# Changes to a minibinder against Avd

The target is the diversity-generating retroelement protein Avd from Synechococcales.

Target sequence: MPILEATLELIRWFIPILHRLPRQHRFGLGDRLITNLYELMEQLALARFQREKLPILEPLAGRLHLIQLQTRLLHEFSLIDLRRYEHASRLIATIGRQHSGWLAQQRRPAAVPCPQP

Starting binder sequence: SKFDELFDKILKVMKKLYKAMSKGDLDEDFIEKNLKELAKLEKELEENYSKDKKDYFDLLISQVDDLKRIIKKEMKKSKKKKKKKKKKK

Predicted starting complex, target first:
């Protein structure tokens, strides 16, 4: 699934960055961010196998917002530069679009092309 | 919005505090002054959030609490080192 692949790419990209954070950020902001990323991946993987996907998918919008906020905090605290911040933001945005598309698909009336917003 | 303004102000104070803690010599007066400002801003933020901002509020408060814990630990280390200067440590 593209959303799982995008999420794994973001995690793989973040791991060496978070590992190299100064001590005072590694075990606080860093640990909080990587935990949120793993929770996101786990819930997306779980949603693949659930009959009712909305209860799993709907809370993930908030988790994605928190991941973006934590990424912004890394930049605000001068722990990543602008280039890394923009790259992470693009990856998070890609996941967000795929998540929104999945939500929209699950909310549509069954087997009918949606003719309206 | 008032919430967004307070949110950004808190981030600026947090940035100043993290920067102050990265220095070899901790400026205790600067840190205490900014902790008081942070506490004031937290209270104002709590008074100005709505249900749709709850996740943002909760995350920011958790980050402030982490910073306070880190500051408390580092200030104790700084005082301990000053008391042990006779022992060359």
């Amino acid at each position: 699934m593209p959303i799982l692949e995008a999420t794994l790419e973001l995690i793989r990209w973040f791991i060496p960055i978070l590992h190299r954070l100064p001590r005072q950020h590694r075990f606080g902001l860093g640990d909080r961010l990587i935990t949120n990323l793993y929770e996101l991946m786990e819930q997306l993987a779980l949603a693949r196998f659930q009959r009712e996907k909305l209860p799993i998918l709907e809370p993930l919008a908030g988790r994605l917002h928190l991941i973006q906020l934590q990424t912004r905090l890394l930049h605000e605290f001068s722990l990543i530069d602008l280039r890394r911040y923009e790259h992470a933001s693009r990856l998070i945005a890609t996941i967000g679009r795929q998540h929104s598309g999945w939500l929209a698909q699950q909310r549509r009336p069954a087997a009918v092309p949606c003719p309206q917003p | 919005s008032k919430f967004d303004e307070l949110f950004d102000k808190i981030l600026k104070v947090m940035k100043k505090l993290y920067k102050a803690m990265s220095k070899g010599d901790l400026d205790e007066d600067f840190i205490e002054k900014n902790l008081k400002e942070l506490a004031k801003l937290e209270k104002e933020l709590e008074e100005n959030y709505s249900k749709d901002k709850k996740d943002y509020f909760d995350l920011l408060i958790s980050q402030v609490d982490d910073l306070k814990r880190i500051i408390k630990k580092e200030m104790k280390k700084s005082k301990k080192k000053k008391k042990k200067k006779k022992k060359k440590k």

All the structures and binding effects described here are computed, and none has been measured.

## Step 1: Glu74Lys

Glu74Lys reverses a charge in the binder's third helix. The starting design cannot be placed reliably on Avd, so the glutamate has no known partners. Predicted binding is about the same, and the start remains the running best. The lysine makes no lasting contact with the target, which may be why its charge matters so little.

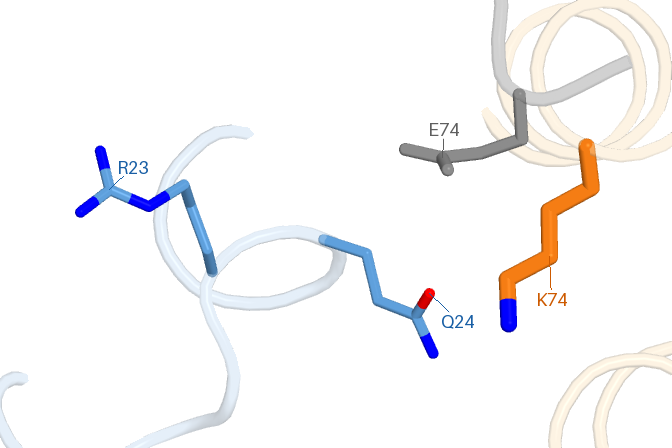
Glu74Lys near target Arg23 and Gln24, with the old side chain in gray, the new one in orange and target residues in blue. Here and below, any dashes link polar atoms that lie close in one sampled model; the text counts only contacts that most of the models share.

## Step 2: Leu59Ser

Also in helix 3, Leu59Ser replaces a hydrophobic residue, its contacts unknown, with a small polar one. The variant comes out behind in the prediction and is dropped. Its placement is uncertain too, but serine offers less nonpolar surface and favors a helix less, and either could be the cost.

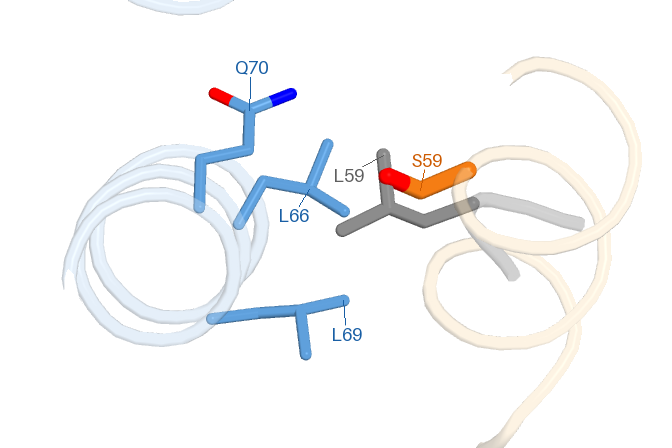
Leu59Ser with target Leu66, Leu69 and Gln70.

## Step 3: Lys77Glu

Lys77Glu turns a positive charge negative further along helix 3, where no contact can be assigned to the lysine. It scores level with the running best and is not kept. The glutamate finds no consistent partner on Avd, suggesting a position outside the interface.

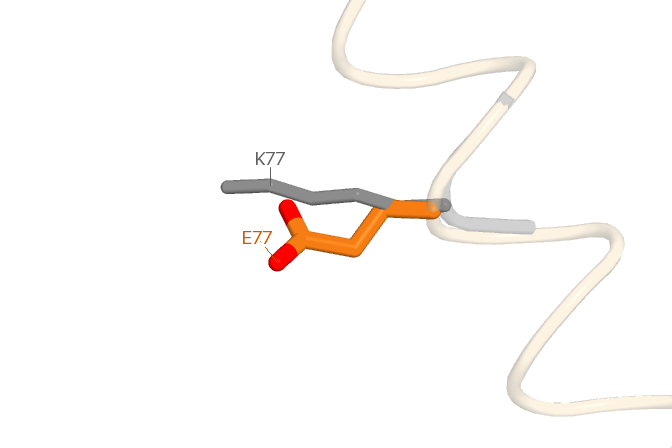
Lys77Glu, with the old binder laid onto the new pose and no target residue close enough to draw.

## Step 4: Ser22His

In the binder's first helix, Ser22His puts an imidazole ring in place of a serine with no established partner. The prediction hardly moves, so the serine stays. The binding mode is still unresolved, and the added bulk brings no evident benefit.

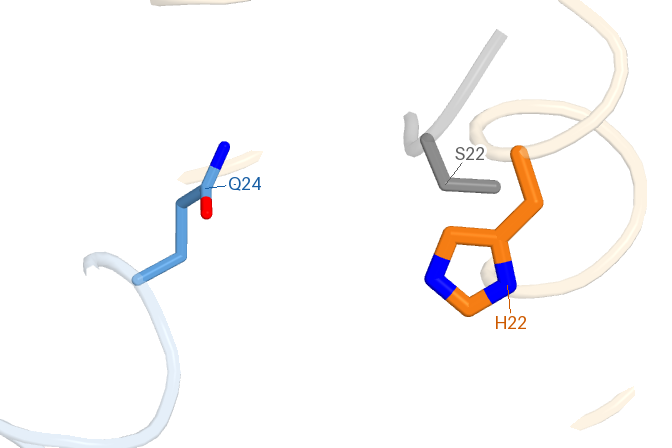
Ser22His near target Gln24.

## Step 5: Met14Glu

Met14Glu brings a charge into helix 1, replacing a methionine whose contacts are undefined. Predicted binding is weaker, and the change is discarded. There is no dependable complex to inspect, but a carboxylate would be costly if this position is partly buried.

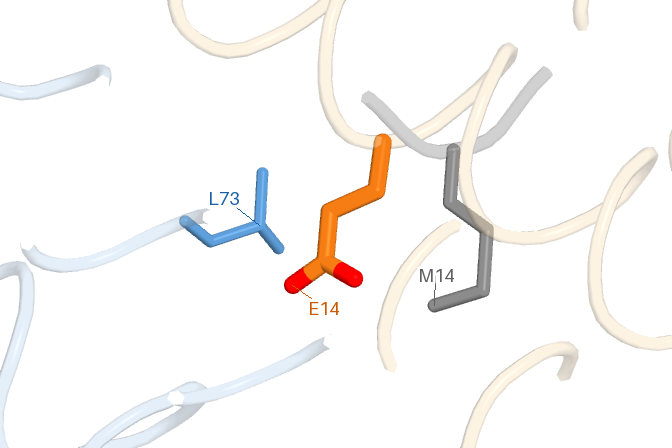
Met14Glu near target Leu73, with the old binder laid onto the new pose.

## Step 6: Met21His

Met21His exchanges another helix 1 methionine, likewise without known partners, for a more polar ring. The two designs are about even in the prediction, and the running best stands. The variant settles into no clear orientation, so contacts cannot explain this tolerance.

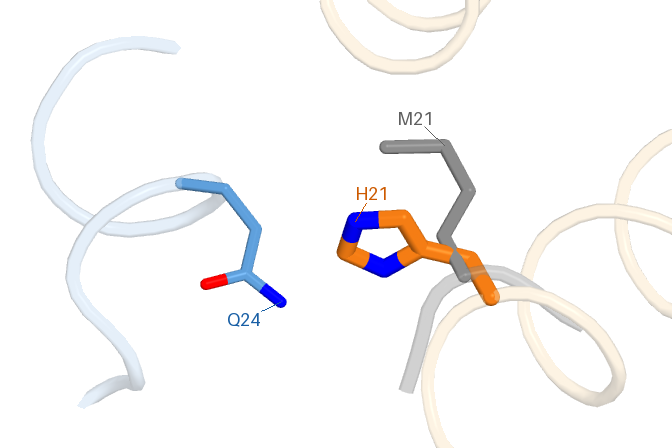
Met21His near target Gln24.

## Step 7: Glu74Pro

Glu74Pro returns to the helix 3 glutamate, whose partners are unknown. The variant scores about the same as the start and is set aside, its position on Avd uncertain. Proline usually disrupts a helix, so tolerance of both proline and lysine suggests that little depends on this spot.

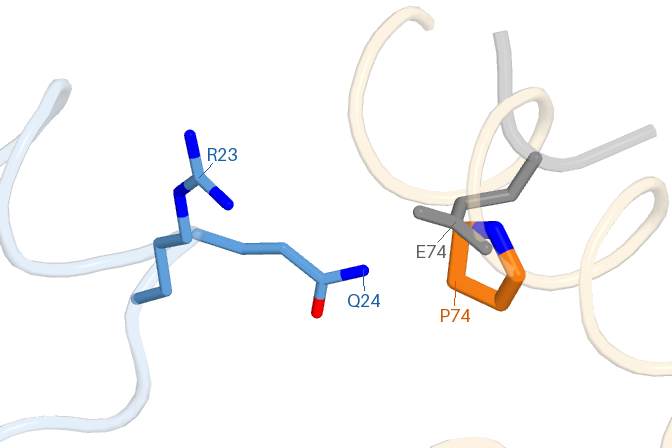
Glu74Pro with target Arg23 and Gln24.

## Step 8: Tyr18Ser

Tyr18Ser removes an aromatic ring from helix 1, with no trustworthy picture of what that ring touches. The design falls behind in the prediction, and the tyrosine is retained. The variant has no reliable placement either, though serine may simply be too small to cover the same surface.

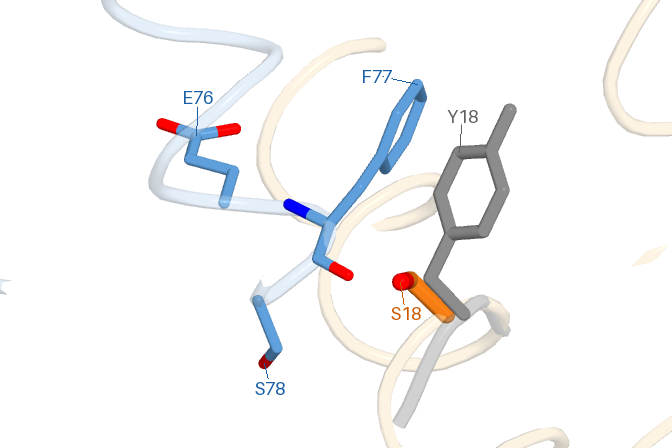
Tyr18Ser with target Glu76, Phe77 and Ser78, the old binder laid onto the new pose.

## Step 9: Phe7Tyr

Phe7Tyr adds a hydroxyl to a helix 1 ring whose contacts are unresolved. This scores below the running best and is not adopted. The docking remains ambiguous; one possibility is that the hydroxyl lands in nonpolar surroundings without a hydrogen-bond partner.

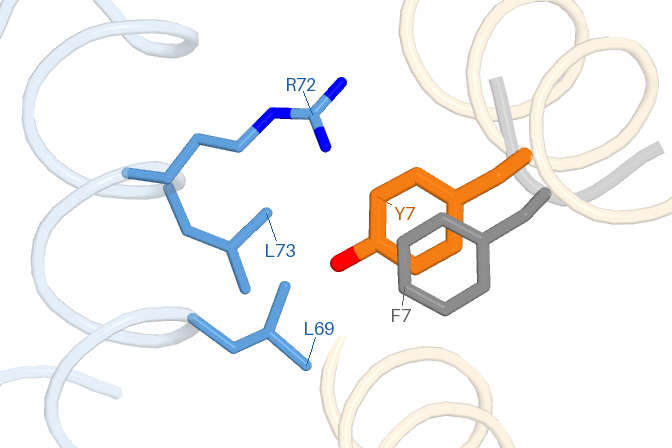
Phe7Tyr with target Leu69, Arg72 and Leu73.

## Step 10: Gln63Ala

Gln63Ala trims a helix 3 glutamine, with no assignable partners, to a methyl group. Predicted binding weakens, so the glutamine remains. No firm pose emerges, but alanine suits helices well, so lost reach or polarity is a likelier cause than a disturbed backbone.

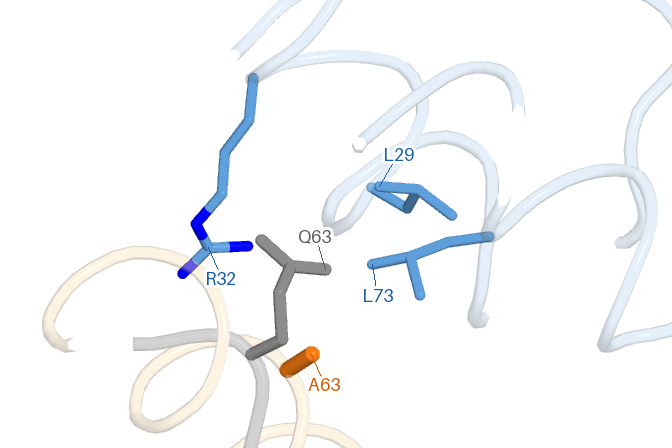
Gln63Ala with target Leu29, Arg32 and Leu73.

## Step 11: Lys15Tyr

In helix 1, Lys15Tyr trades a flexible cation of unknown contacts for a neutral aromatic. It comes out behind in the prediction and is left out. With the complex still ill-defined, either the lost charge or the added bulk could be responsible.

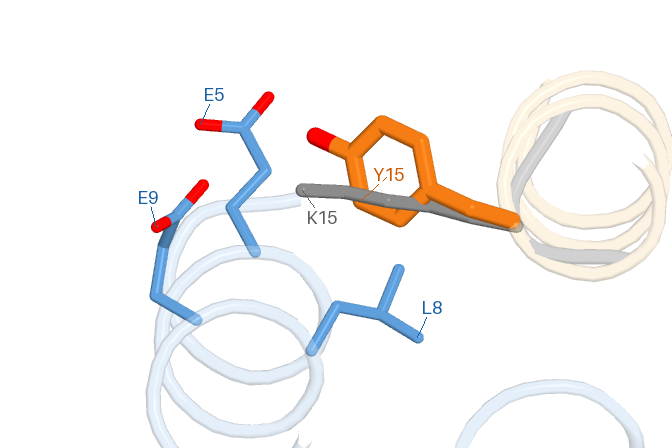
Lys15Tyr with target Glu5, Leu8 and Glu9, the old binder laid onto the new pose.

## Step 12: Met14Tyr

Met14Tyr tries a ring in place of the helix 1 methionine, whose partners remain undefined. The variant scores below the start and is dropped, again without a credible placement. Since glutamate also does worse here, the position may want a side chain that is both nonpolar and pliable.

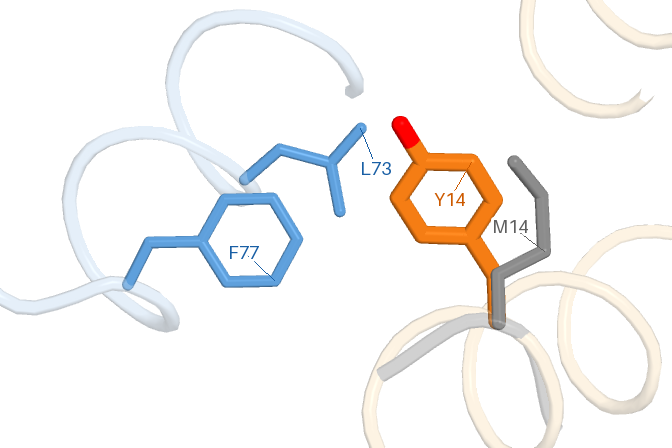
Met14Tyr with target Leu73 and Phe77, the old binder laid onto the new pose.

## Step 13: Lys15His

Lys15His puts a shorter, mostly uncharged residue in place of the helix 1 lysine, still without known contacts. Predicted binding is weaker, and lysine stays. The pose is unresolved, but histidine and tyrosine both give up a positive charge on a flexible chain, which may be their shared problem.

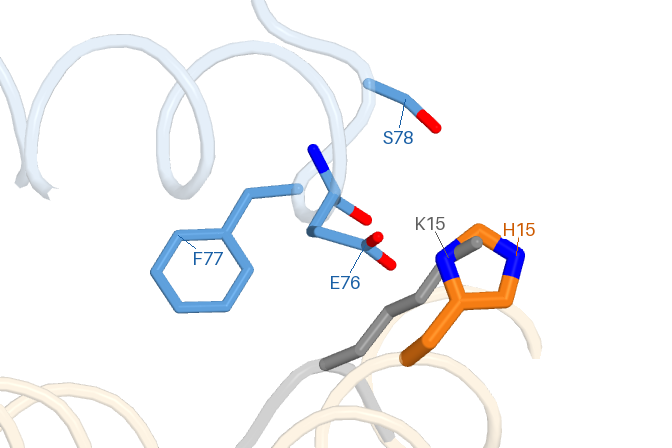
Lys15His with target Glu76, Phe77 and Ser78.

## Step 14: Tyr56His

Tyr56His gives helix 3 a smaller, more polar ring where the tyrosine's partners cannot be identified. The prediction puts it behind the running best, and it is not kept. No dependable contacts emerge, although the position may prefer a more hydrophobic side chain.

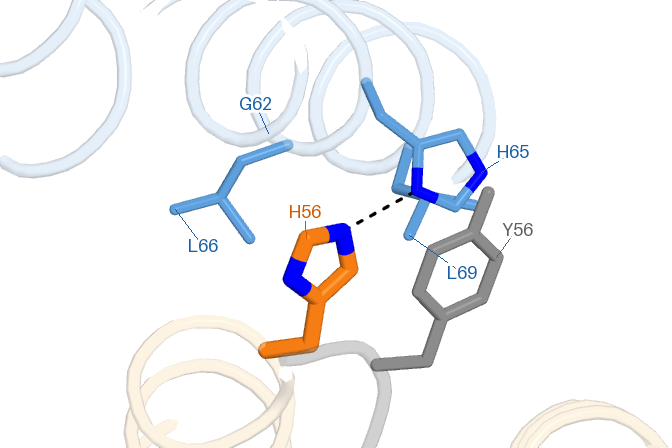
Tyr56His with target Gly62, His65, Leu66 and Leu69.

## Step 15: Met21Phe

Met21Phe places a nonpolar ring in helix 1, where the methionine has no defined contacts. Predicted binding is essentially unchanged, and the start is still the running best. The variant cannot be docked with confidence, but similar results for histidine and phenylalanine suggest a permissive position.

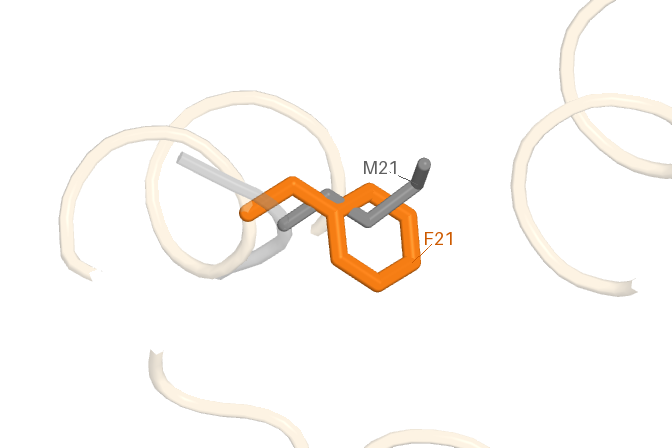
Met21Phe, with the old binder laid onto the new pose and no target residue within drawing range.

## Step 16: Gln63Glu

Gln63Glu converts the helix 3 amide, whose partners are unknown, into a carboxylate of nearly the same shape. Predicted binding is far stronger, and this becomes the running best.

The binder now has a defined position on Avd. Its Glu63 forms a salt bridge with target Arg32 and lies against target Leu29 and Leu73. The charge probably anchors the helix while the methylene groups cover the leucines. That fits the series: glutamine has the reach without the charge, and alanine has neither.

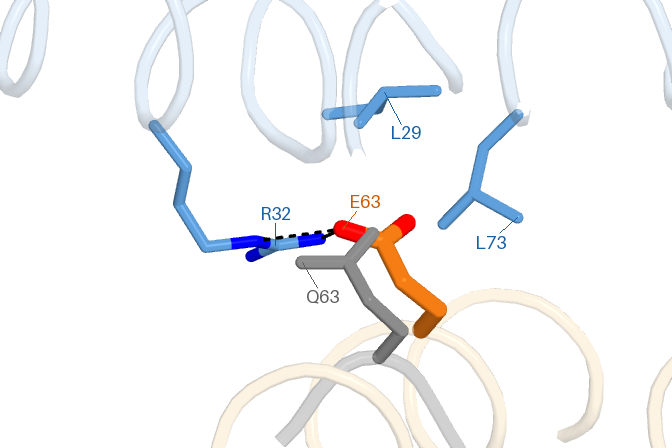
Gln63Glu with target Leu29, Arg32 and Leu73.

## Step 17: Tyr56Val

On the Glu63 background, Tyr56Val shrinks a helix 3 side chain that rests against target His65, Leu66 and Leu69. The variant comes out ahead in the prediction and is carried forward.

Valine touches only Leu69, so the gain does not come from touching more of the target. A compact nonpolar group may let the helix seat more comfortably. Histidine, which did worse, is still a ring and is more polar, though it was tested before Glu63 was present.

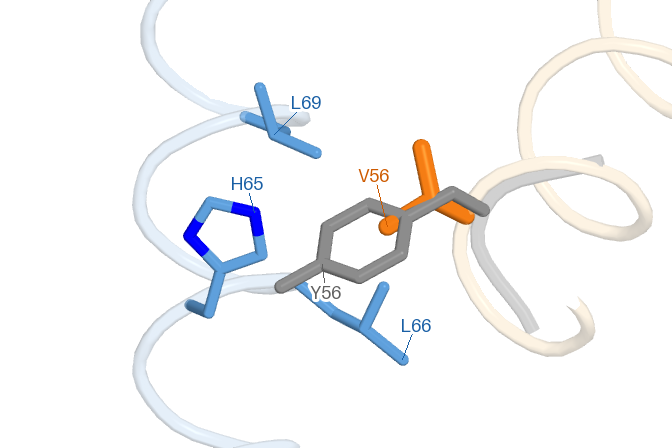
Tyr56Val with target His65, Leu66 and Leu69.

## Step 18: Asp4Met

Asp4Met replaces an acid near the start of helix 1 that has no persistent contact with Avd. It scores on a par with the running best and is not retained. Methionine does not engage the target either, which probably explains the indifference. Binder Leu11 picks up a contact with target Phe77, without apparent benefit.

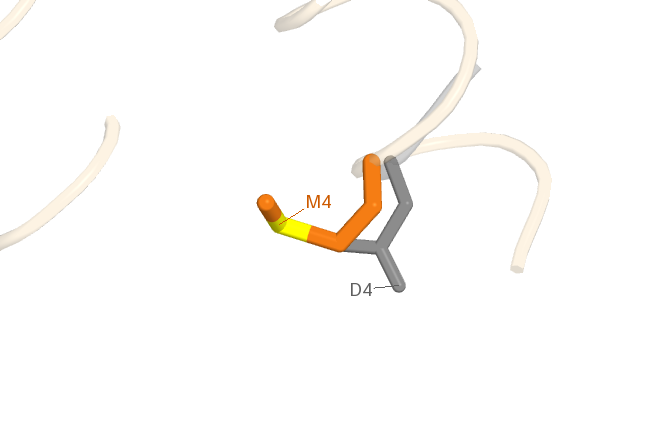
Asp4Met, with no target residue near enough to be drawn.

## Step 19: Leu11Val

Leu11Val shortens a helix 1 side chain that sits against target Leu73. The design scores above the running best and replaces it.

Val11 keeps Leu73 and also meets target Glu76. Elsewhere, binder Lys15 loses its contact with target Phe77, and binder Glu63 no longer touches target Leu73. The smaller residue may let the helices settle slightly differently, but this mixture of gains and losses does not by itself explain the result.

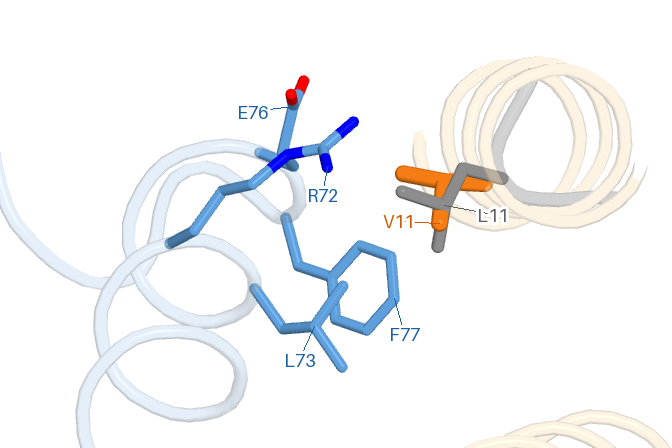
Leu11Val with target Arg72, Leu73, Glu76 and Phe77.

## The resulting design

The best design overall is Leu11Val/Tyr56Val/Gln63Glu. It comes out far ahead of the start in the prediction, and its interface is modelled with confidence.

Final binder sequence: SKFDELFDKIVKVMKKLYKAMSKGDLDEDFIEKNLKELAKLEKELEENYSKDKKDVFDLLISEVDDLKRIIKKEMKKSKKKKKKKKKKK

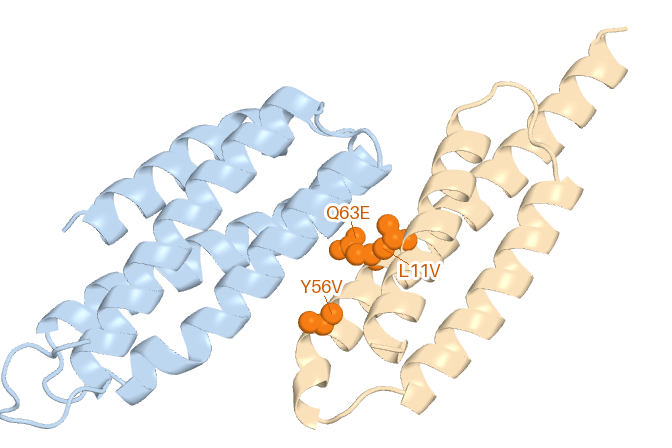
The whole final complex, with the target in pale blue, the binder in pale orange and the changed side chains as orange spheres.

## What Avd wants from a binder

The predictions favor a binder whose first and third helices cover a leucine-rich helical surface and pair with its charged residues. The clearest preference is for glutamate at binder position 63, which bridges to target Arg32 and rests on Leu29. Binder Asp66 pairs with the same arginine, and binder Ser62 lies against it. On helix 1, binder Asp8 pairs with target Arg72, and binder Lys15 with target Glu76.

The nonpolar contacts call for a mix of sizes. Compact valines are favored at binder position 11, against target Leu73 and Glu76, and at 56, against target Leu69. Larger side chains fill in around them: binder Phe7 meets target Leu69, Met14 meets target Phe77, Tyr18 meets target His25 and Phe77, and Leu59 meets target Leu66 and Gln70. Binder Asp55 and Ile70 touch target Leu66 and Gln24, respectively, but were not varied.

The predictions argue against serine at binder positions 18 and 59, a hydroxyl on Phe7, glutamate or tyrosine at 14, tyrosine or histidine at 15, histidine at 56 and alanine at 63. These changes were all tested before the binder had a well-defined pose, so lost contacts are only a plausible explanation. The changes tried at binder positions 4, 21, 22, 74 and 77 make little predicted difference. What the predictions reward is an acid within reach of target Arg32, and hydrophobic side chains sized to fit the neighboring leucines.